# Swaps in a minibinder against ER membrane protein complex subunit 6

The target was ER membrane protein complex subunit 6 from Helotiales.

Target sequence: MGFFAALLSLISTGQIAFTGYNLYLSSIAIPKLLTYESKAIKAAKYSNIAEEQLFKTRTTQAASVGALILTLSTATPFLLLNYTCSTIFALSTVNFAVLLITREYVGDFWKGKPKLPIPGTGDFNDAIGLTNEVWENELFLAVSWVLYGVLGLLV

Starting binder sequence: DDDDDDDAEEAFASGLGVSPNDPKYEKKIDIVAGAVAFIVRILYDDGTLRTLRFALALLKFAEKLSSRLKKKLKKKLPDITPEEIEKRIEELEN

A model of the two together, with the target as the first chain:
């Protein structure tokens, strides 16, 4: 009884801390991408490819932050309050699905994106690295929700 | 050594709110095995060093918790063993 309650609290605490870390990484990556936004807007007026690149840059970052906020908004009440097993399982499943869907979308655009060896692109290259780290971490957050939901059913 | 395995099995069953002889224990073991197998498969399919190392650690940890759990995991993951994961990790490190 107390062992699994402690384990669930440990998972929730880790989720909050790890989500906070990933939101911090996004908080660095997004401003670096904004450095190039005016160029991207100008290019989008003359190119459908540039328009798509700007749209996907914006929406992938928004989806990633949104999924992280959803985890934070779920894990914090789970740590502080008591919920039924069915509520725990349902919200864990929702967070799992959102993280995987988001991760797929982010990965399709950002994974394998080449860093530019051109002077003056350091911020963009940094943002690629930070975005890929958040992308990797989203899988571990998704896995943590499977663990949380299943352990909640077994208690 | 045998006493250690029995203690681990009893501790795991107690954590699940049952005794090792309770019929409900076998059903709970099956749920845990399903969850662990699902997670290991997700991580293995991702195939990075971080996900493979985590999958290996999780699988080894789960197998130490219960011999019944270990037996069920071998049935649910016949193609993904600790040895296979270690092999893939070695391939990526080289």
């Amino acid at each position: 009884m107390g062992f699994f309650a402690a384990l669930l609290s440990l998972i929730s605490t880790g989720q909050i801390a790890f989500t906070g870390y990933n939101l911090y990484l996004s908080s660095i990556a997004i401003p670096k991408l904004l450095t190039y936004e005016s160029k991207a807007i100008k290019a989008a007026k003359y190119s459908n490819i540039a328009e798509e690149q700007l749209f996907k840059t914006r929406t992938t970052q928004a989806a990633s932050v949104g999924a992280l906020i959803l985890t934070l908004s779920t894990a914090t009440p789970f740590l502080l309050l008591n919920y039924t097993c069915s509520t725990i399982f349902a919200l864990s499943t929702v967070n799992f699905a959102v993280l995987l869907i988001t991760r797929e979308y982010v990965g399709d655009f950002w994974k394998g994106k080449p860093k530019l060896p051109i002077p003056g692109t350091g911020d963009f290259n940094d943002a690629i690295g930070l975005t890929n780290e958040v992308w990797e971490n989203e899988l571990f957050l998704a896995v943590s929700w499977v663990l949380y939901g299943v352990l909640g059913l077994l208690v | 050594d045998d006493d250690d395995d029995d203690d681990a099995e009893e501790a795991f069953a107690s954590g699940l709110g049952v005794s090792p002889n309770d019929p409900k224990y076998e059903k709970k073991i099956d749920i845990v095995a399903g969850a662990v197998a699902f997670i290991v498969r997700i991580l293995y399919d991702d195939g990075t060093l971080r996900t493979l190392r985590f999958a290996l650690a999780l699988l080894k940890f789960a197998e130490k918790l219960s011999s019944r759990l270990k037996k069920k995991l071998k049935k649910k993951l016949p193609d993904i063993t600790p040895e296979e994961i270690e092999k893939r990790i070695e391939e990526l490190e080289n």

All structures and outcomes here were computed predictions, not experimental measurements.

## Step 1: R50W

Incorporating R50W was predicted to reduce affinity sharply relative to the starting design. R50, on binder helix 3, had formed a salt bridge with target E136, hydrogen-bonded to target N137 and rested against target F140. Tryptophan has no positive charge to pair with glutamate, which may explain the loss, but the variant could not be placed reliably on the target, so its contacts were unknown. R50 stayed.

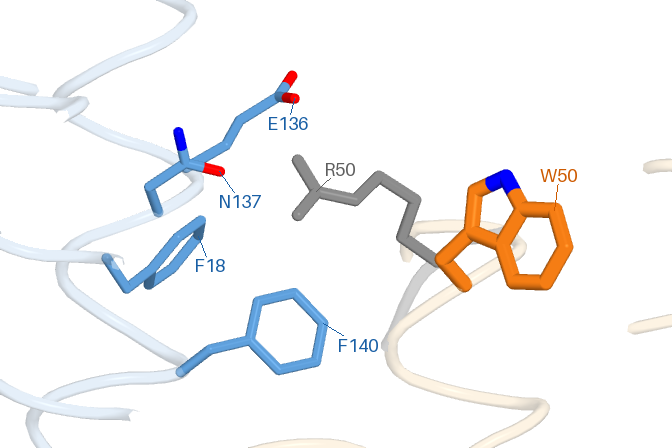
R50W near target F18, E136, N137 and F140, with the old side chain in gray, the new one in orange and target residues in blue. Dashes in these pictures mark polar contacts in a single prediction; the text goes by what most predictions agree on, which may be fewer bonds.

## Step 2: G15N

With G15N, the binder was predicted to be on par with the best design so far. G15, on binder helix 1, had only grazed target F4, and asparagine brushed target F3 and F4 just as lightly. A small polar side chain probably had little to offer these aromatic rings. The swap was not kept.

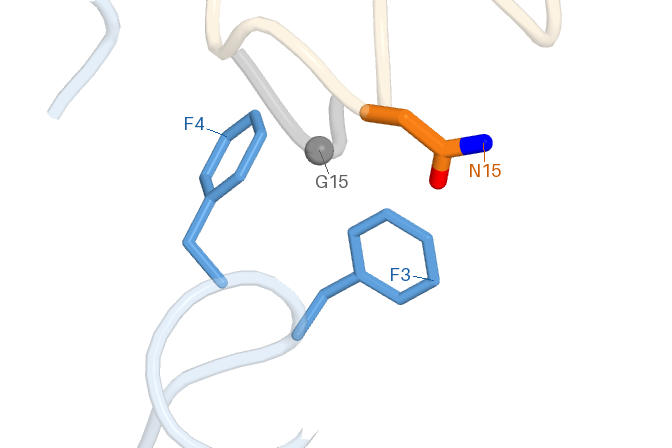
G15N beside target F3 and F4.

## Step 3: L16I and L43W

Together, L16I and L43W were expected to weaken binding greatly. On binder helix 1, isoleucine lay against target F4 as leucine had. On helix 2, L43 had touched target L139 and V143, whereas tryptophan met F140 and V143. The large indole may have fitted poorly against the target helix, although neither swap was tried alone and either could have been responsible. Both were dropped.

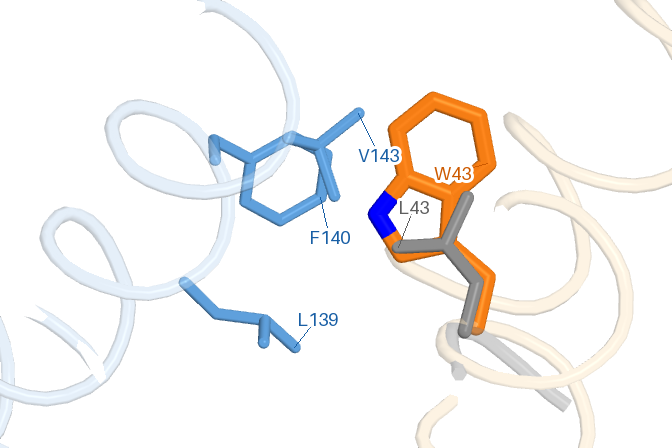
L43W with target L139, F140 and V143.

## Step 4: R50N

Against the best design so far, R50N lost heavily on predicted binding. Asparagine still touched target F140, but a hydrogen bond replaced the salt bridge to target E136, and the bond to target N137 disappeared. Binder L43 also lost contact with target L139. Taken with R50W, this suggested that the site favored arginine's combination of reach and positive charge, so R50 remained.

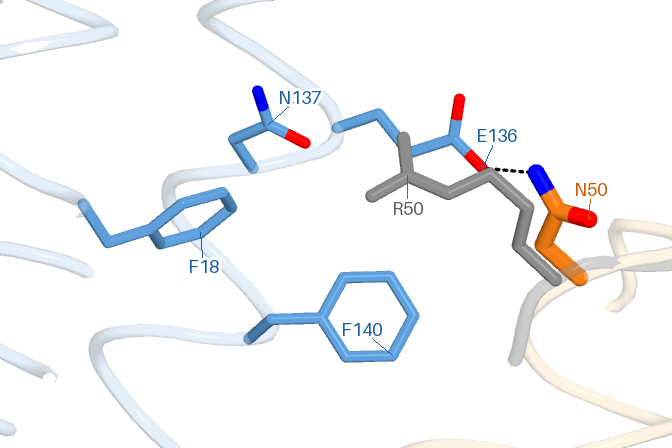
R50N with target F18, E136, N137 and F140.

## Step 5: K28F

Introducing K28F lowered the computed affinity by a wide margin. K28, on binder helix 2, had leaned on target L154 and donated a hydrogen bond to its backbone. A phenylalanine side chain cannot make that bond, a plausible cause of the drop, though there was no dependable model of the new complex to check. The swap was discarded.

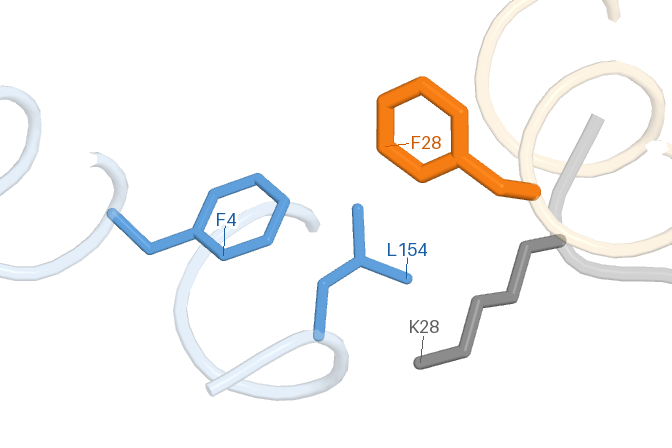
K28F near target F4 and L154.

## Step 6: I39V

I39V gave a better predicted binder than the best design so far. Valine, on binder helix 2, kept all of isoleucine's hydrophobic partners, target V143, V146 and L147. Elsewhere, binder F12 gained contact with target F4, binder I42 with target V143 and binder L58 with target L147, while binder L43 lost target L139. Trimming one carbon may have let the surrounding helices settle more closely onto the target. I39V was carried forward.

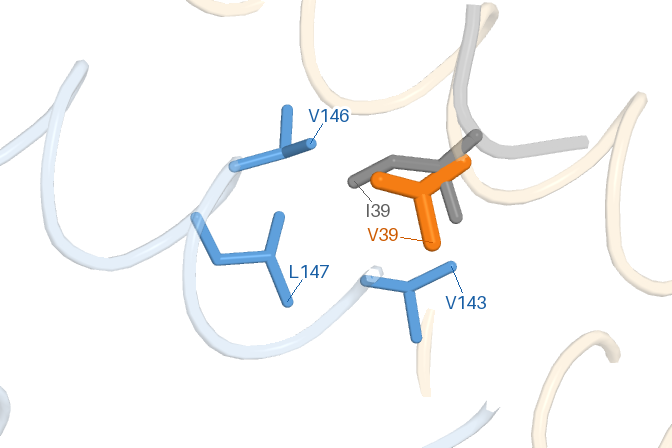
I39V facing target V143, V146 and L147.

## Step 7: D46E

The prediction for D46E was stronger binding than with I39V alone. At this position on binder helix 2, aspartate and glutamate both formed a salt bridge with target R103 and lay against target L139. The contacts therefore did not explain the gain, though the longer side chain might have reached the arginine with less strain. D46E joined I39V in the best design so far.

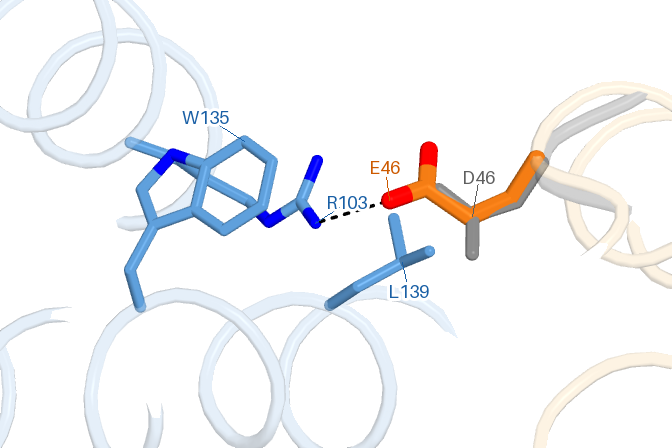
D46E with target R103, W135 and L139.

## Step 8: K28W

Compared with the best design so far, K28W fell far behind on modelled binding. Tryptophan still touched target L154 but lacked lysine's hydrogen bond to the backbone. That target leucine also gained contact with binder L16 and lost it with binder I31. As with K28F, an aromatic ring seemed a poor substitute for a slender, flexible hydrogen-bond donor. K28 was retained.

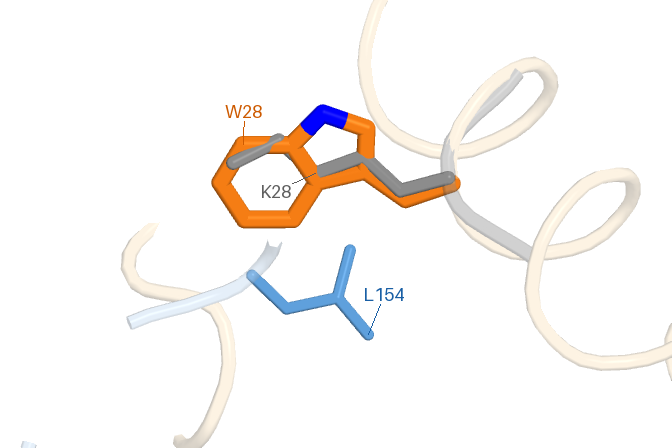
K28W beside target L154.

## Step 9: G15Y

Adding G15Y was predicted to cut affinity substantially. Glycine had only skimmed target F4 and V155, while tyrosine settled against target F3. However, binder F12 lost target F4, binder L58 lost target L147 and binder L65 lost target F3. Since the smaller asparagine had been tolerated earlier, the ring's bulk probably disturbed the packing of binder helices 1 and 3. G15 stayed.

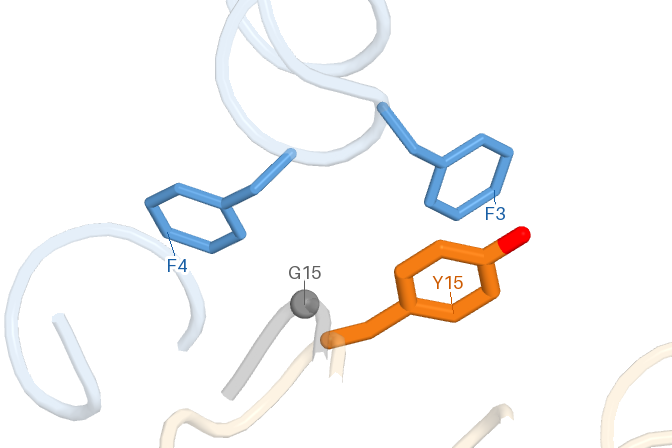
G15Y beside target F3 and F4.

## Step 10: K28I and V39F

With K28I and V39F, the design was modelled as a far poorer binder than the best so far. No reliable bound arrangement emerged for this pair of helix 2 swaps. Isoleucine could not have supplied lysine's hydrogen bond to the backbone of target L154, and phenylalanine may have crowded target V143, V146 and L147, where valine had outperformed isoleucine. Their effects could not be separated, and neither was kept.

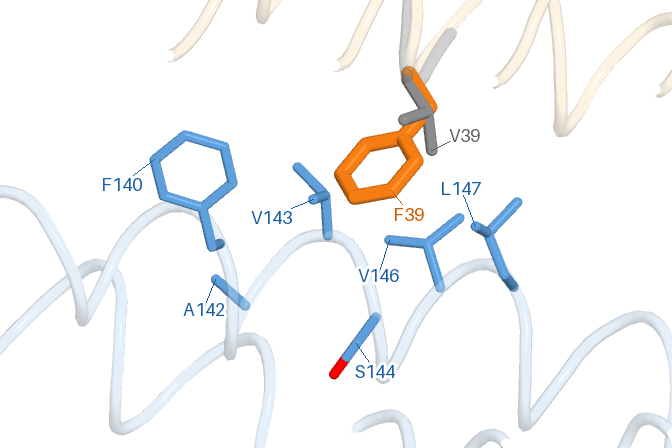
V39F laid onto the earlier design's pose, with nearby target residues including V143, V146 and L147.

## Step 11: L16F and V32L

The pairing of L16F and V32L was expected to strengthen binding. On binder helix 1, L16 had rested only on target F4, whereas phenylalanine also reached target L154 and V155, bridging the two ends of the target chain. On helix 2, V32 had grazed target L154, and leucine made similarly faint contact with V150, L151 and L154. The ring's broader hydrophobic coverage offered one explanation, but no variant isolated either swap. Both were carried forward.

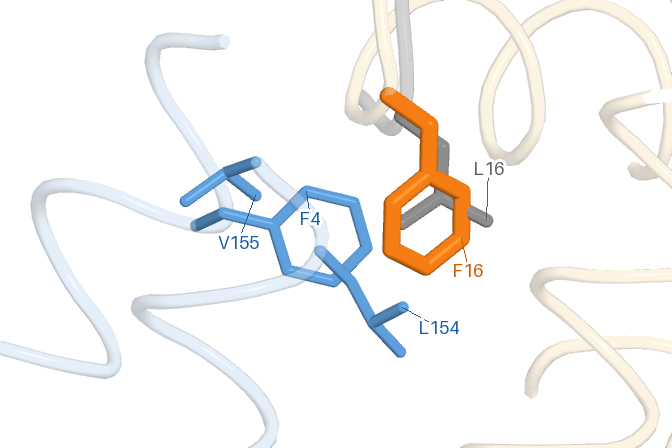
L16F among target F4, L154 and V155.

## Step 12: K27A

Against the best design so far, K27A roughly tied on predicted binding. Neither lysine nor alanine at this position on binder helix 2 made lasting contact with the target. That probably explained why this lysine was dispensable while its neighbor K28 was so sensitive. The swap was not adopted.

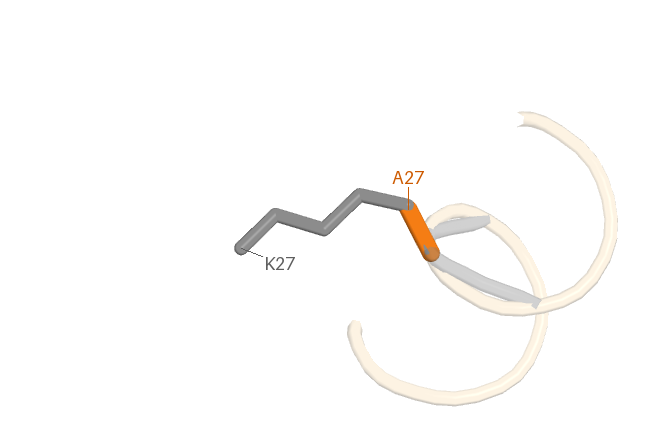
K27A, with no target residue near enough to be drawn.

## Step 13: K24E and F38Y

Incorporating K24E and F38Y left the computed affinity about the same. Both sat on binder helix 2, where position 24 had no persistent target contact with either charge. At position 38, tyrosine lay against target F96 and V146 just as phenylalanine had, suggesting that the shared ring did the work. Neither swap was kept.

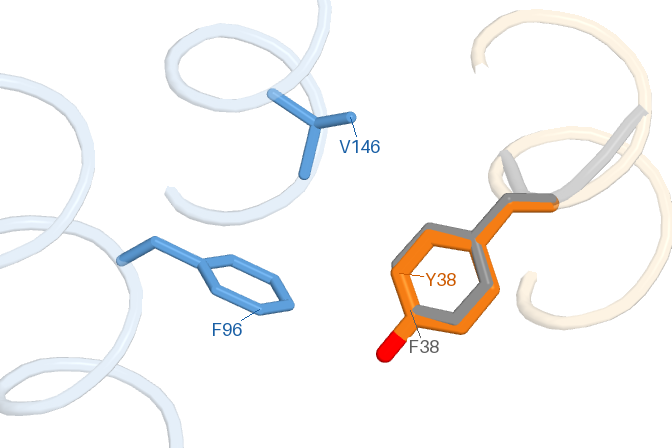
F38Y with target F96 and V146.

## Step 14: L65Q

L65Q yielded a binder predicted to be about level with the best design so far. L65, on binder helix 3, had sat against target F3, which glutamine only brushed. Loosening this hydrophobic contact had little apparent cost, so it was probably a minor part of the interface. L65 remained.

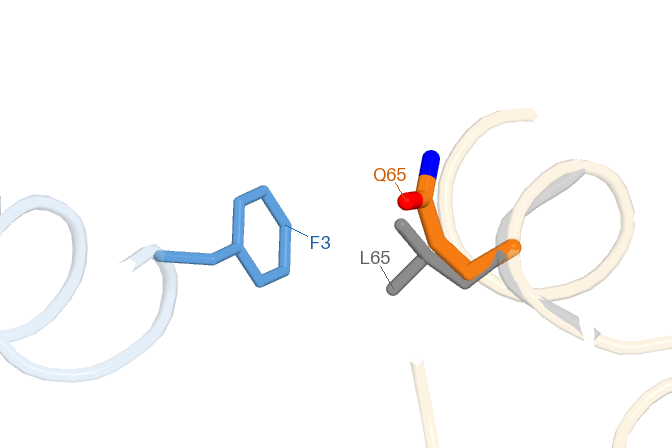
L65Q beside target F3.

## Step 15: F12Y

The expectation for F12Y was weaker binding. F12, on binder helix 1, had nestled against target F4, but tyrosine met target F3 instead. The added hydroxyl may have been hard to accommodate among nonpolar side chains, moving the ring away from its earlier partner. F12 was retained.

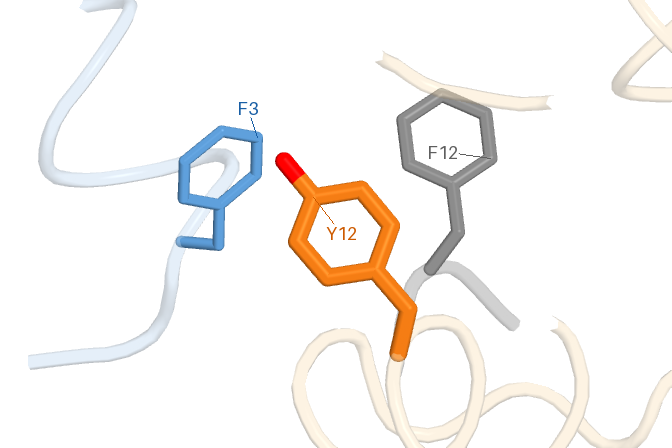
F12Y near target F3, with the old binder laid onto the new pose.

## Step 16: F38Y

Set against the best design so far, F38Y alone came out about even on modelled binding. Tyrosine again preserved the contacts with target F96 and V146, in agreement with step 13. Unlike binder position 12, this site appeared to accept a hydroxyl, though without benefit. F38 stayed.

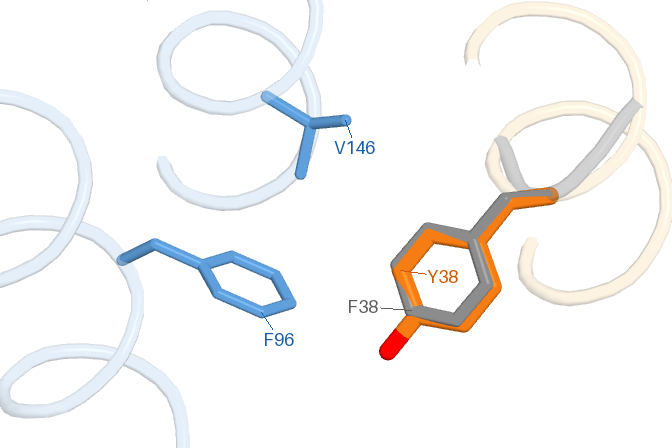
F38Y facing target F96 and V146.

## The final design

The best design overall came from step 11 and carried L16F, V32L, I39V and D46E. It was predicted to bind far better than the starting design, and its interface was modelled with confidence.

Final binder sequence: DDDDDDDAEEAFASGFGVSPNDPKYEKKIDILAGAVAFVVRILYDEGTLRTLRFALALLKFAEKLSSRLKKKLKKKLPDITPEEIEKRIEELEN

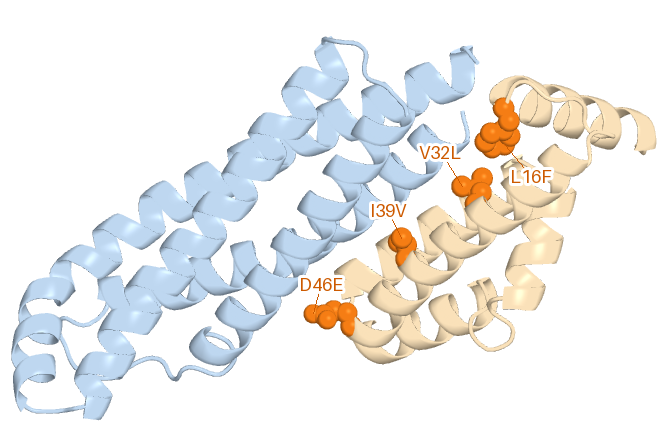
The whole final complex, with the target in pale blue, the binder in pale orange and side chains that differ from the start as orange spheres.

## What the target wanted from a binder

The predictions favored a hydrophobic face on binder helix 2, where I31, A35, F38, V39 and I42 covered the target helix from L139 to L154, along with target F96. Compact valine suited position 39, and position 38 accepted phenylalanine or tyrosine. Binder F12 and F16 met target F4, with F16 extending to target L154 and V155. On helix 3, binder T51 and F54 lay against target F140, and binder L58 against target L147.

The favored polar anchors were lysine at binder position 28 for the backbone of target L154, glutamate at 46 for target R103, and arginine at 50 for target E136 and N137. The predictions argued against replacing K28 with an aromatic residue, removing the charge at 50, or placing tyrosine at 12 or 15. Large aromatics at 39 and 43 also looked unfavorable, although each was tried only alongside another swap.